Mutating a minibinder against FlgA

The target is the flagellar P ring chaperone FlgA from Campylobacterales: MLRLSLFTFLVFLSSSYAATDVLVAKNVIHYKAKIEVKDLMLQKVDSVKSTCTPLKLSDIDGKVFQALHYIARGSIICTKDVSIFEKKSVVFSFGSIEIEKNGEIIFQNEEYIRIKRNDGKIEKIYKDGRIE

The starting binder is: DKEYVFNFELLGVPVRLRIIEYDDGTFTFIAEFGDVTMRQKVPKEEFEESLREFLRVVLRFVEKIAQ

The predicted pose of the binder on its target:
């Protein structure tokens, strides 16, 4: 009888218990590193510093983030610590056809453009439509 | 506006072709494949010739992706 009363009381207290789900870094995340779901774990904490708005799991659904500074192992990920990973793209023309391709132009002249892709590979696209 | 969508493969590369017909009779071609988006606005009297040339350029870019 006493154990049943304590159990009922603890369940009631536990439902009024304030806990916050936060994402924490499994390992060090370096400046500008891509942050993937596998790099994070969900953890319940009693409180979060007022300077931290915790990044929520719903915030990363369908998005990729990058670190704005070094994030130590076990640190709570705050929204101020990350930005949306920006996919760079370039637009160029072939006659009246407009072409958008992922990457950034690192060189161009009258004959060709040279694009650094987001994966770091370099491509040469001639203004006549050839790609190397 | 009306939009026509065609999904197909060229050399094993998935290609999505969109053709948007505007109320004034002009068209926009949009092709999406790999990391490339191509677009072209055309007047209606140049539809067939422009579409043929547009797809020719699409194939040229797809050939590089398929390598």
């Amino acid at each position: 009888m006493l154990r049943l009363s304590l159990f009922t009381f603890l369940v009631f207290l536990s439902s009024s218990y304030a806990a916050t789900d936060v994402l924490v870094a499994k390992n060090v995340i370096h400046y500008k590193a891509k942050i993937e779901v596998k790099d994070l774990m969900l953890q319940k904490v009693d409180s979060v510093k007022s300077t931290c708005t915790p990044l929520k799991l719903s915030d990363i659904d369908g998005k990729v983030f990058q670190a704005l500074h070094y994030i130590a192992r076990g640190s709570i990920i705050c929204t101020k610590d990350v930005s949306i990973f920006e996919k760079k793209s370039v637009v160029f023309s072939f006659g009246s056809i407009e072409i958008e391709k992922n990457g950034e132009i690192i060189f161009q002249n009258e004959e060709y453009i040279r694009i650094k892709r987001n994966d770091g590979k370099i491509e040469k696209i001639y203004k006549d439509g050839r790609i190397e | 506006d009306k939009e026509y969508v065609f999904n197909f493969e060229l050399l094993g590369v998935p290609v999505r072709l969109r053709i948007i017909e505007y109320d004034d009779g002009t068209f926009t071609f949009i092709a999406e494949f790999g990391d490339v988006t191509m677009r072209q606005k055309v007047p209606k009297e140049e539809f067939e010739e422009s579409l043929r040339e547009f797809l020719r350029v699409v194939l040229r870019f797809v050939e590089k992706i398929a390598q």

All structures and outcomes here come from computer prediction rather than measurement, so real binding may differ.

1. What does p.Phe54Met + p.Lys64Ile do to the starting design? Predicted binding is about the same. Both positions lie in the binder's helix. Met54 rests against target Ile97 as phenylalanine did, and Ile64 settles on target Ile131, where lysine only grazed Ile131 and Glu132. These hydrophobic pairings bring no clear gain, so the starting design remains the baseline, the best design so far.

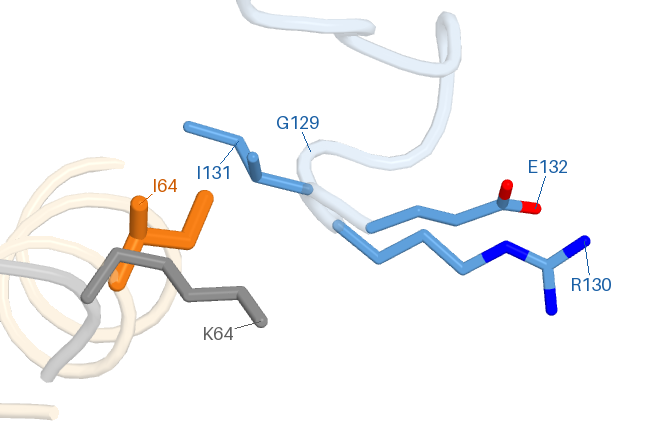
p.Lys64Ile is shown near target Ile131 and Glu132, with the old side chain gray, the new one orange and target residues blue. Each close-up shows one of several predicted models, with close polar atoms joined by dashes; only those that persist from model to model count as bonds in the text.

2. How does p.Met38Tyr, in the binder's fourth strand, fare? It is predicted to impair binding and is dropped. Met38 lies against target Ile97 and Ile99, whereas the tyrosine variant cannot be placed reliably. A flexible, nonpolar chain probably fits these isoleucines better than a rigid ring with a hydroxyl group.

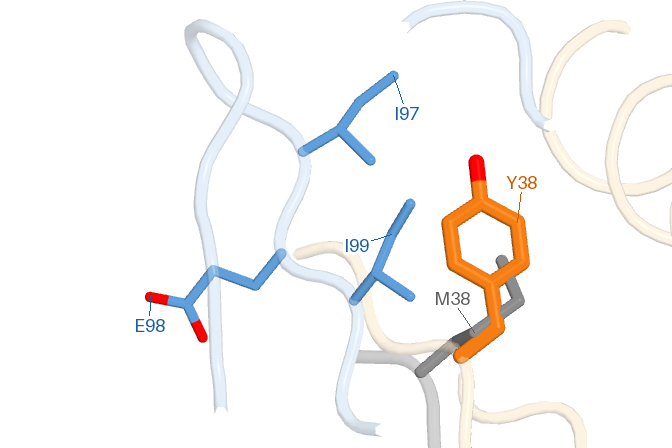
p.Met38Tyr is shown with target Ile97, Glu98 and Ile99.

3. What follows from p.Val36Lys + p.Lys64Val? Predicted binding is weaker, and the baseline stays. Val36, in the fourth strand, leans on target Lys101, while Lys64 hardly reaches the target. The variant's placement is uncertain. A new positive charge beside Lys101 may be repelled, though this step cannot separate the two mutations.

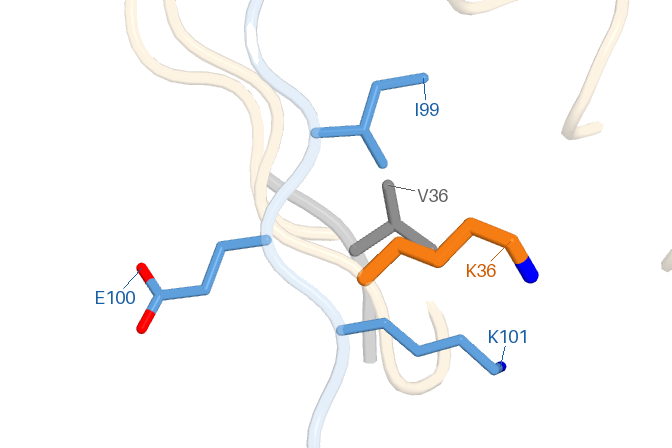
p.Val36Lys is shown with target Ile99, Glu100 and Lys101.

4. Does p.Arg60Ile + p.Phe61His, in the helix, change the picture? Predicted binding hardly moves, and neither mutation is kept. Ile60 meets target Ile131, where arginine only skimmed the surface. His61 retains phenylalanine's contacts with target Phe92 and Ile99, adds Ile131 and hydrogen-bonds to Lys101. Meanwhile, binder Asp35 trades its salt bridge with target Lys101 for one with Arg117, and binder Met38 leaves target Ile97. Gains and losses may cancel.

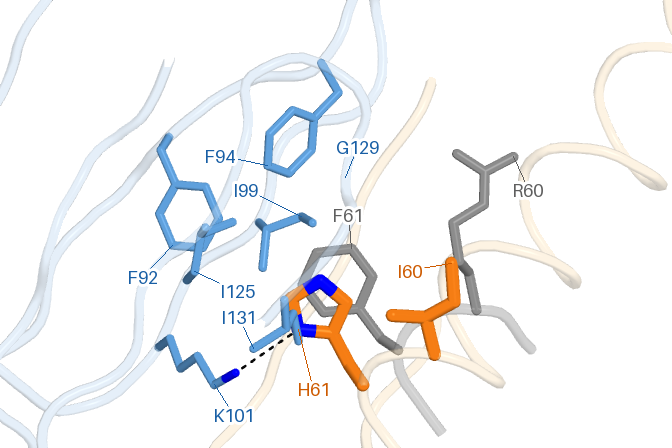
p.Arg60Ile and p.Phe61His are shown with target residues including Phe92, Ile99, Lys101 and Ile131.

5. What is the effect of p.Gln40Glu + p.Arg60Asn? Predicted binding is stronger, and this pair becomes part of the baseline. In the fourth strand, Glu40 preserves glutamine's hydrogen bond to target Ser96 and its contact with Ile97, and now also nestles against Ser96. Asn60 only brushes target Gly129, Arg130 and Ile131. A closer fit at Ser96 could help, as could removing a positive charge near Arg130, but neither mutation is tested alone.

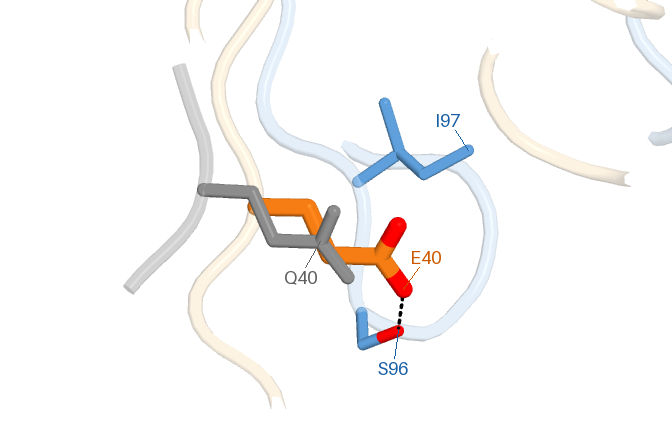
p.Gln40Glu is shown with target Ser96 and Ile97.

6. What happens with p.Met38Ile + p.Asn60Arg? The variant is a poorer predicted binder and is set aside. It has no dependable position on the target. Met38 rests on target Ile99 in the baseline, and branched isoleucine may fit there less easily. Restoring arginine at the lightly contacting position 60 could also undo part of the previous gain.

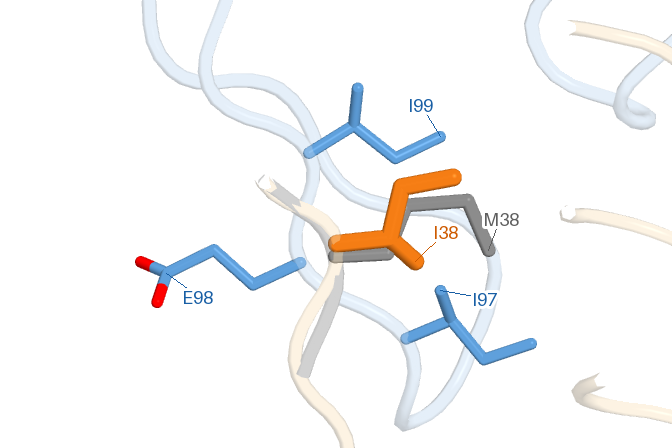
p.Met38Ile is shown beside target Ile97, Glu98 and Ile99.

7. How does the binder respond to p.Glu40Tyr + p.Arg56Tyr? Predicted binding weakens, so the baseline holds. Glu40 hydrogen-bonds to target Ser96, while Arg56, in the helix, scarcely meets target Asp128. The model cannot settle on a complex for the variant. Disturbing the Ser96 contact is a plausible cause, but the change at position 56 may contribute.

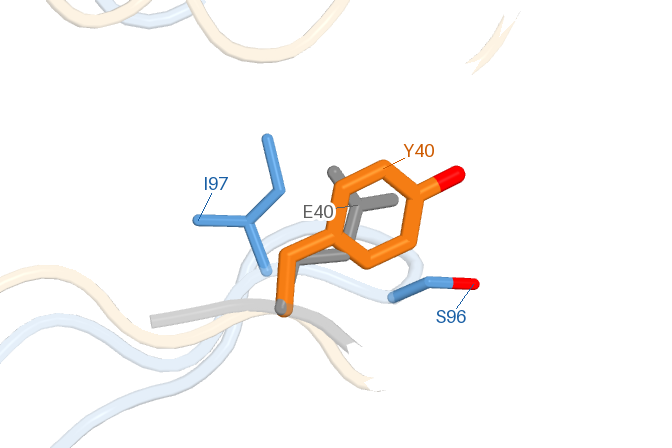
p.Glu40Tyr is shown beside target Ser96 and Ile97.

8. What about p.Glu40His alone? This mutation is predicted to impair binding and is discarded. Glutamate's contacts with target Ser96 and Ile97 give way to an uncertain placement, and here position 40 alone is responsible. Histidine can form hydrogen bonds, but its ring may lack the reach and flexibility of glutamate or glutamine.

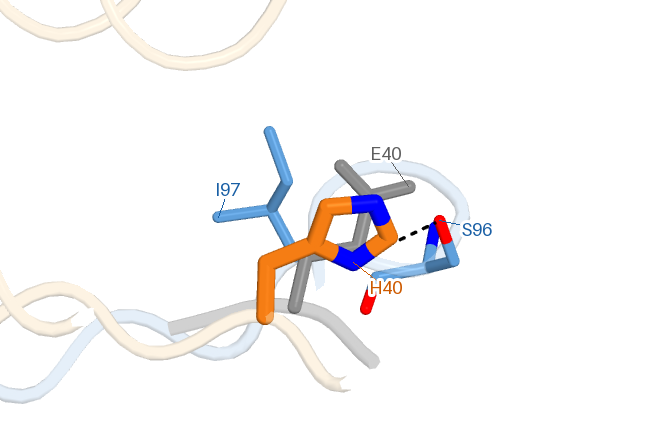
p.Glu40His is shown with target Ser96 and Ile97.

9. Where does p.Asp35Asn + p.Lys64Met lead? Predicted binding is far weaker, and both mutations are dropped. Asp35, in the loop before the fourth strand, forms a salt bridge with target Lys101 and touches Asn102. In this baseline, Lys64 lies against target Ile131 and Glu132. No reliable complex emerges for the variant. Neutral asparagine cannot form the salt bridge, which may explain the loss, although Met64 also removes a charge near Glu132.

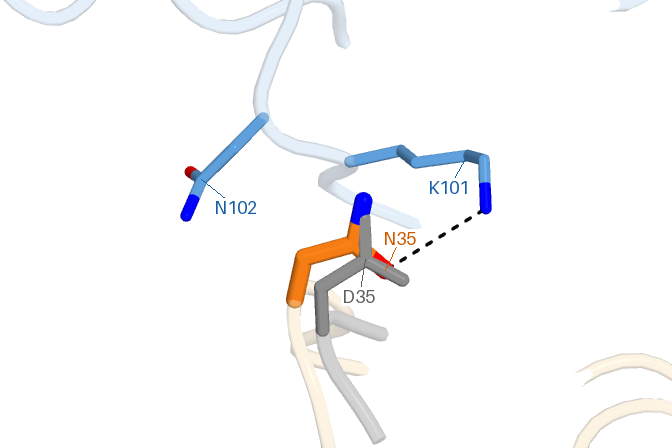
p.Asp35Asn is shown with target Lys101 and Asn102.

10. What comes of p.Met38Thr + p.Glu40Phe? This is a much poorer predicted binder, leaving the baseline unchanged. Its position on the target is unresolved. Threonine offers less nonpolar surface than methionine for target Ile99, and phenylalanine's side chain cannot hydrogen-bond to target Ser96 as glutamate does. Either change could be costly.

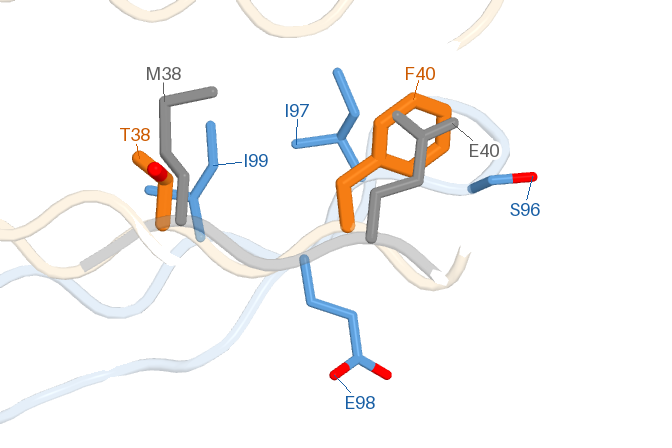
p.Met38Thr and p.Glu40Phe are shown with target Ser96 through Ile99.

11. What does p.Asp35Pro + p.Glu40Pro do? It is predicted to impair binding severely and is not kept. The variant cannot be docked with confidence. Proline side chains can supply neither the salt bridge to target Lys101 nor the hydrogen bond to Ser96. Proline also constrains the backbone, so it may distort the binder strand that pairs with target Glu98 and Glu100.

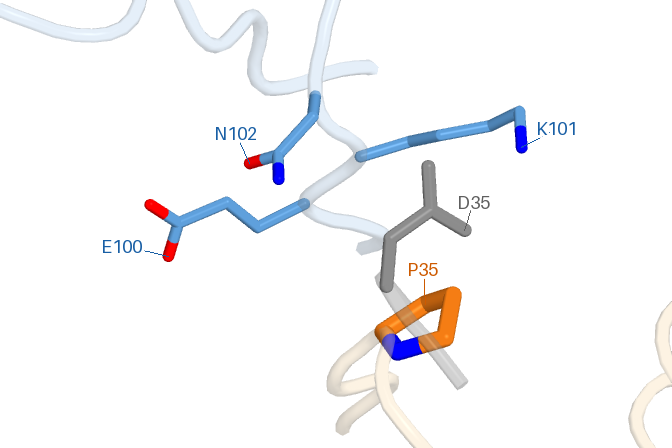
p.Asp35Pro is shown with target Glu100, Lys101 and Asn102, with the variant laid onto the earlier design's pose.

12. How does p.Phe61Met fare? It is predicted to improve binding and enters the baseline. Phe61 contacts target Phe92, Phe94, Ile99, Ile125 and Ile131. Of these, Met61 keeps Ile99 and Ile131, and it also meets target Gly129 and forms a backbone hydrogen bond with it. Binder Asn60 now hydrogen-bonds to the backbone of target Asp128, while binder Val57 and Arg39 gain packing against Asp128 and Glu98, respectively. The slimmer side chain may let the helix settle closer to this part of the target.

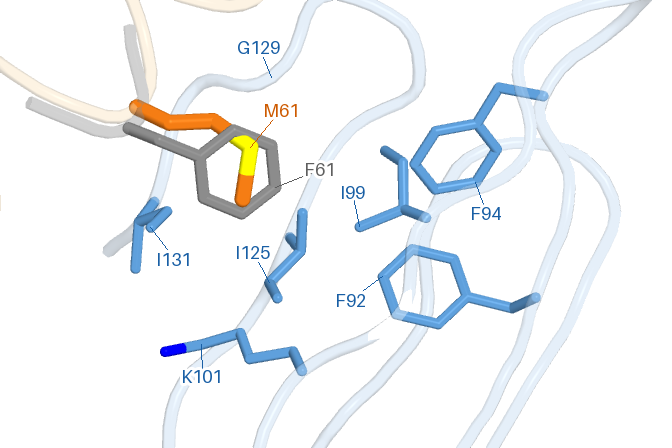
p.Phe61Met is shown with target residues including Phe92, Phe94, Ile99, Gly129 and Ile131.

13. What is the result of p.Asp35Glu + p.Glu40Lys? Predicted binding is weaker, so the baseline stands. Glu35 hydrogen-bonds to target Asn102, but its salt bridge goes to Lys87 instead of Lys101. Lys40 still bonds to target Ser96 and touches Ile97, yet no longer packs against Ser96, and binder Arg39 loses its packing on target Glu98. The longer acid at 35 or the reversed charge at 40 could be responsible.

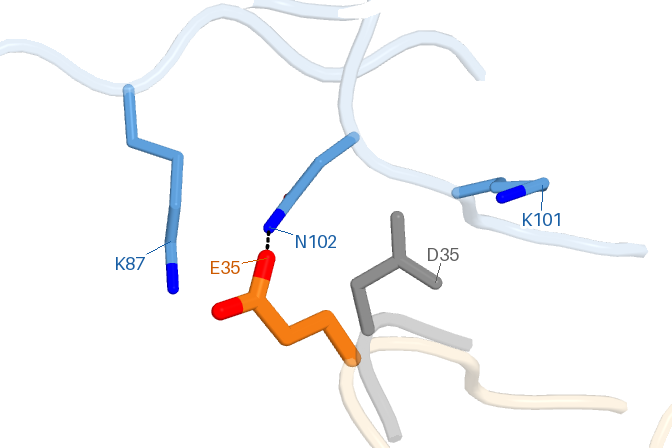
p.Asp35Glu is shown with target Lys87, Lys101 and Asn102.

14. What happens with p.Thr37His + p.Val57Ile? The variant is a better predicted binder and becomes the baseline. His37, in the fourth strand, keeps threonine's backbone hydrogen bond with target Glu100. Ile57, in the helix, rests on target Asp128 as valine did. Binder Asp35 gains packing against target Lys101, but such similar contacts leave the improvement largely unexplained.

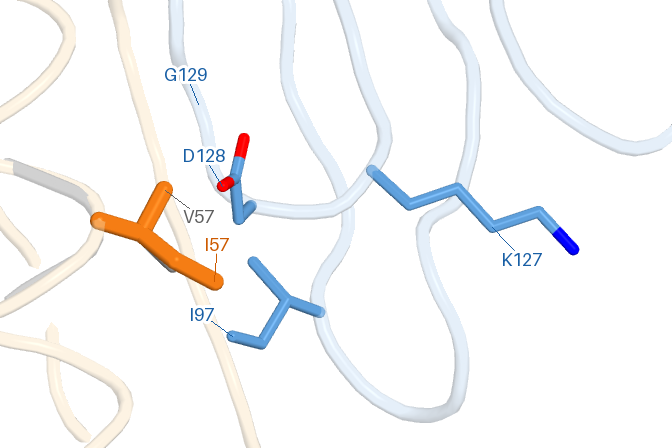
p.Val57Ile is shown with target Ile97, Lys127, Asp128 and Gly129.

15. How does p.Glu40Thr + p.Ile57Asp turn out? Predicted binding is much weaker, and the pair is rejected. The model finds no trustworthy arrangement. Threonine may be too short to reproduce glutamate's contacts with target Ser96, while Asp57 replaces a nonpolar neighbor of target Asp128 with a like charge that probably repels it.

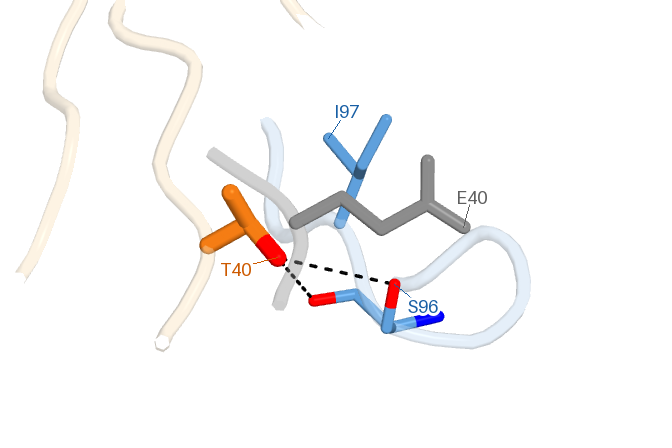
p.Glu40Thr is shown with target Ser96 and Ile97.

16. What does p.Asp1Ser + p.Glu53His bring? Predicted binding is stronger, and both mutations join the baseline. Position 1, at the binder's N terminus, has no lasting target contact before or after. In the helix, His53 just grazes target Ile97, whereas glutamate made no steady contact. So faint a touch does little to explain the gain.

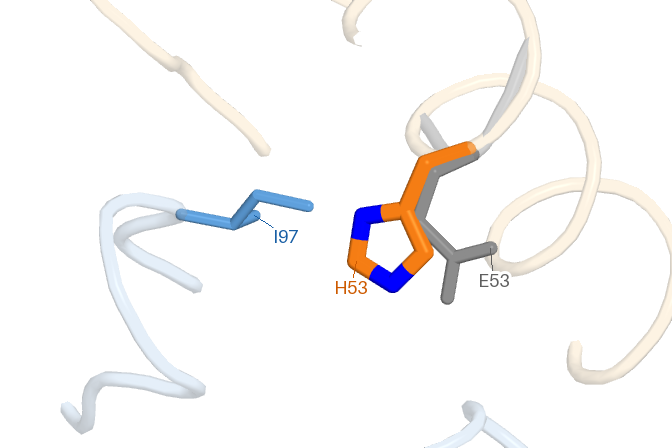
p.Glu53His is shown with target Ile97.

17. What is the effect of p.Asp35Ala + p.Phe54Met? It is predicted to impair binding, so the baseline is retained. Ala35 loses aspartate's contacts with target Lys101 and Asn102, including the salt bridge, and makes a backbone hydrogen bond to target Tyr31. Met54 keeps phenylalanine's contact with target Ile97, which binder Met38 now also reaches. Since Met54 was part of a neutral pair in step 1, losing Asp35 is the likelier cause.

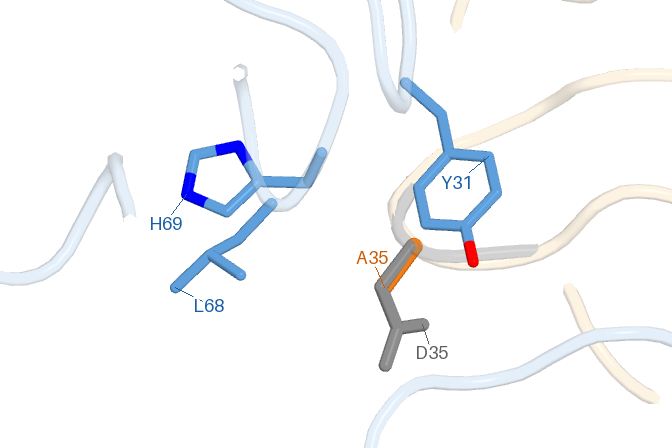
p.Asp35Ala is shown with target Tyr31, Leu68 and His69, with the old binder laid onto the new pose.

18. Does p.Glu21Gln + p.Gly34Ala make a difference? Predicted binding is essentially unchanged, and the baseline stays. Position 21 is in the binder's second strand and position 34 is in the loop beside Asp35. Neither has a steady target contact before or after, which fits the neutral result.

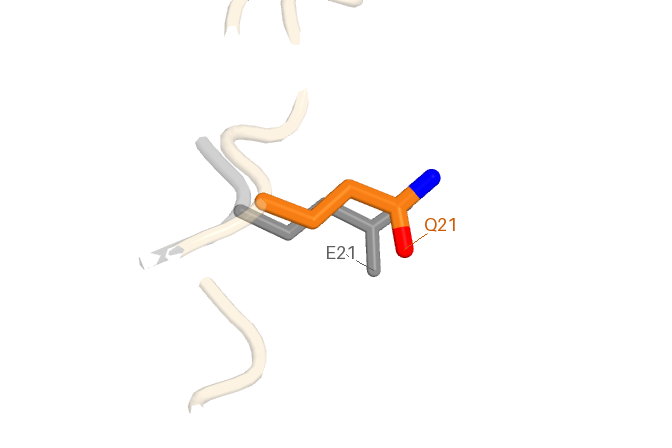
p.Glu21Gln is shown, with no target residue close enough to be drawn.

19. What follows from p.Tyr22His + p.Ile57Val? The variant is a comparable predicted binder and is not adopted. Position 22, in the second strand, makes no lasting target contact with either side chain. Val57 keeps isoleucine's contact with target Asp128 and adds Ile97. Either branched residue appears acceptable, which hints, without proving, that His37 contributed in step 14.

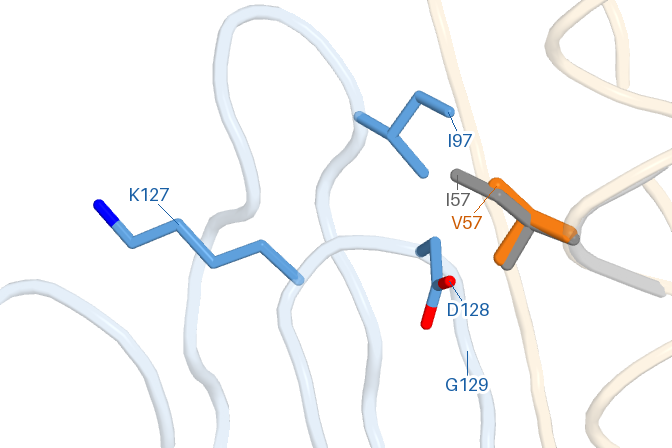
p.Ile57Val is shown beside target Ile97, Lys127, Asp128 and Gly129.

The best design comes from step 16 and carries p.Asp1Ser + p.Thr37His + p.Gln40Glu + p.Glu53His + p.Val57Ile + p.Arg60Asn + p.Phe61Met. Its predicted binding is far stronger than that of the starting design, and its interface is modelled with confidence.

Its sequence is: SKEYVFNFELLGVPVRLRIIEYDDGTFTFIAEFGDVHMREKVPKEEFEESLRHFLRIVLNMVEKIAQ

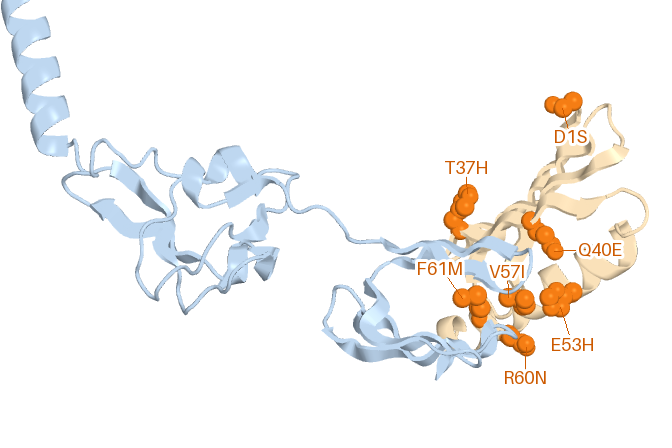
The whole final complex shows the target in pale blue and the binder in pale orange, with side chains that differ from the start as orange spheres.

The predictions favor a binder strand that pairs with the target's, through backbone hydrogen bonds from binder His37 to target Glu100 and from binder Arg39 to target Glu98, where Arg39 also forms a salt bridge. Around this pairing they favor aspartate at binder position 35 and valine at 36 for target Lys101, flexible methionine at 38 for Ile99, and glutamate at 40 for Ser96 and Ile97.

In the binder's helix, the predictions favor a hydrophobic residue at 54 for target Ile97 and isoleucine or valine at 57 beside Asp128. Asn60 and Met61 hold the target backbone at Asp128 and Gly129, while Met61 and Lys64 cover Ile131. Of the retained mutations, only p.Phe61Met shows its predicted benefit in isolation.

The predictions argue most directly against tyrosine at binder position 38 and histidine at 40. With less certainty, because the mutations come in pairs, they also disfavor replacing Asp35, branched residues at 38, other rings, threonine or lysine at 40, proline at 35 or 40, and like charges facing target Lys101 or Asp128.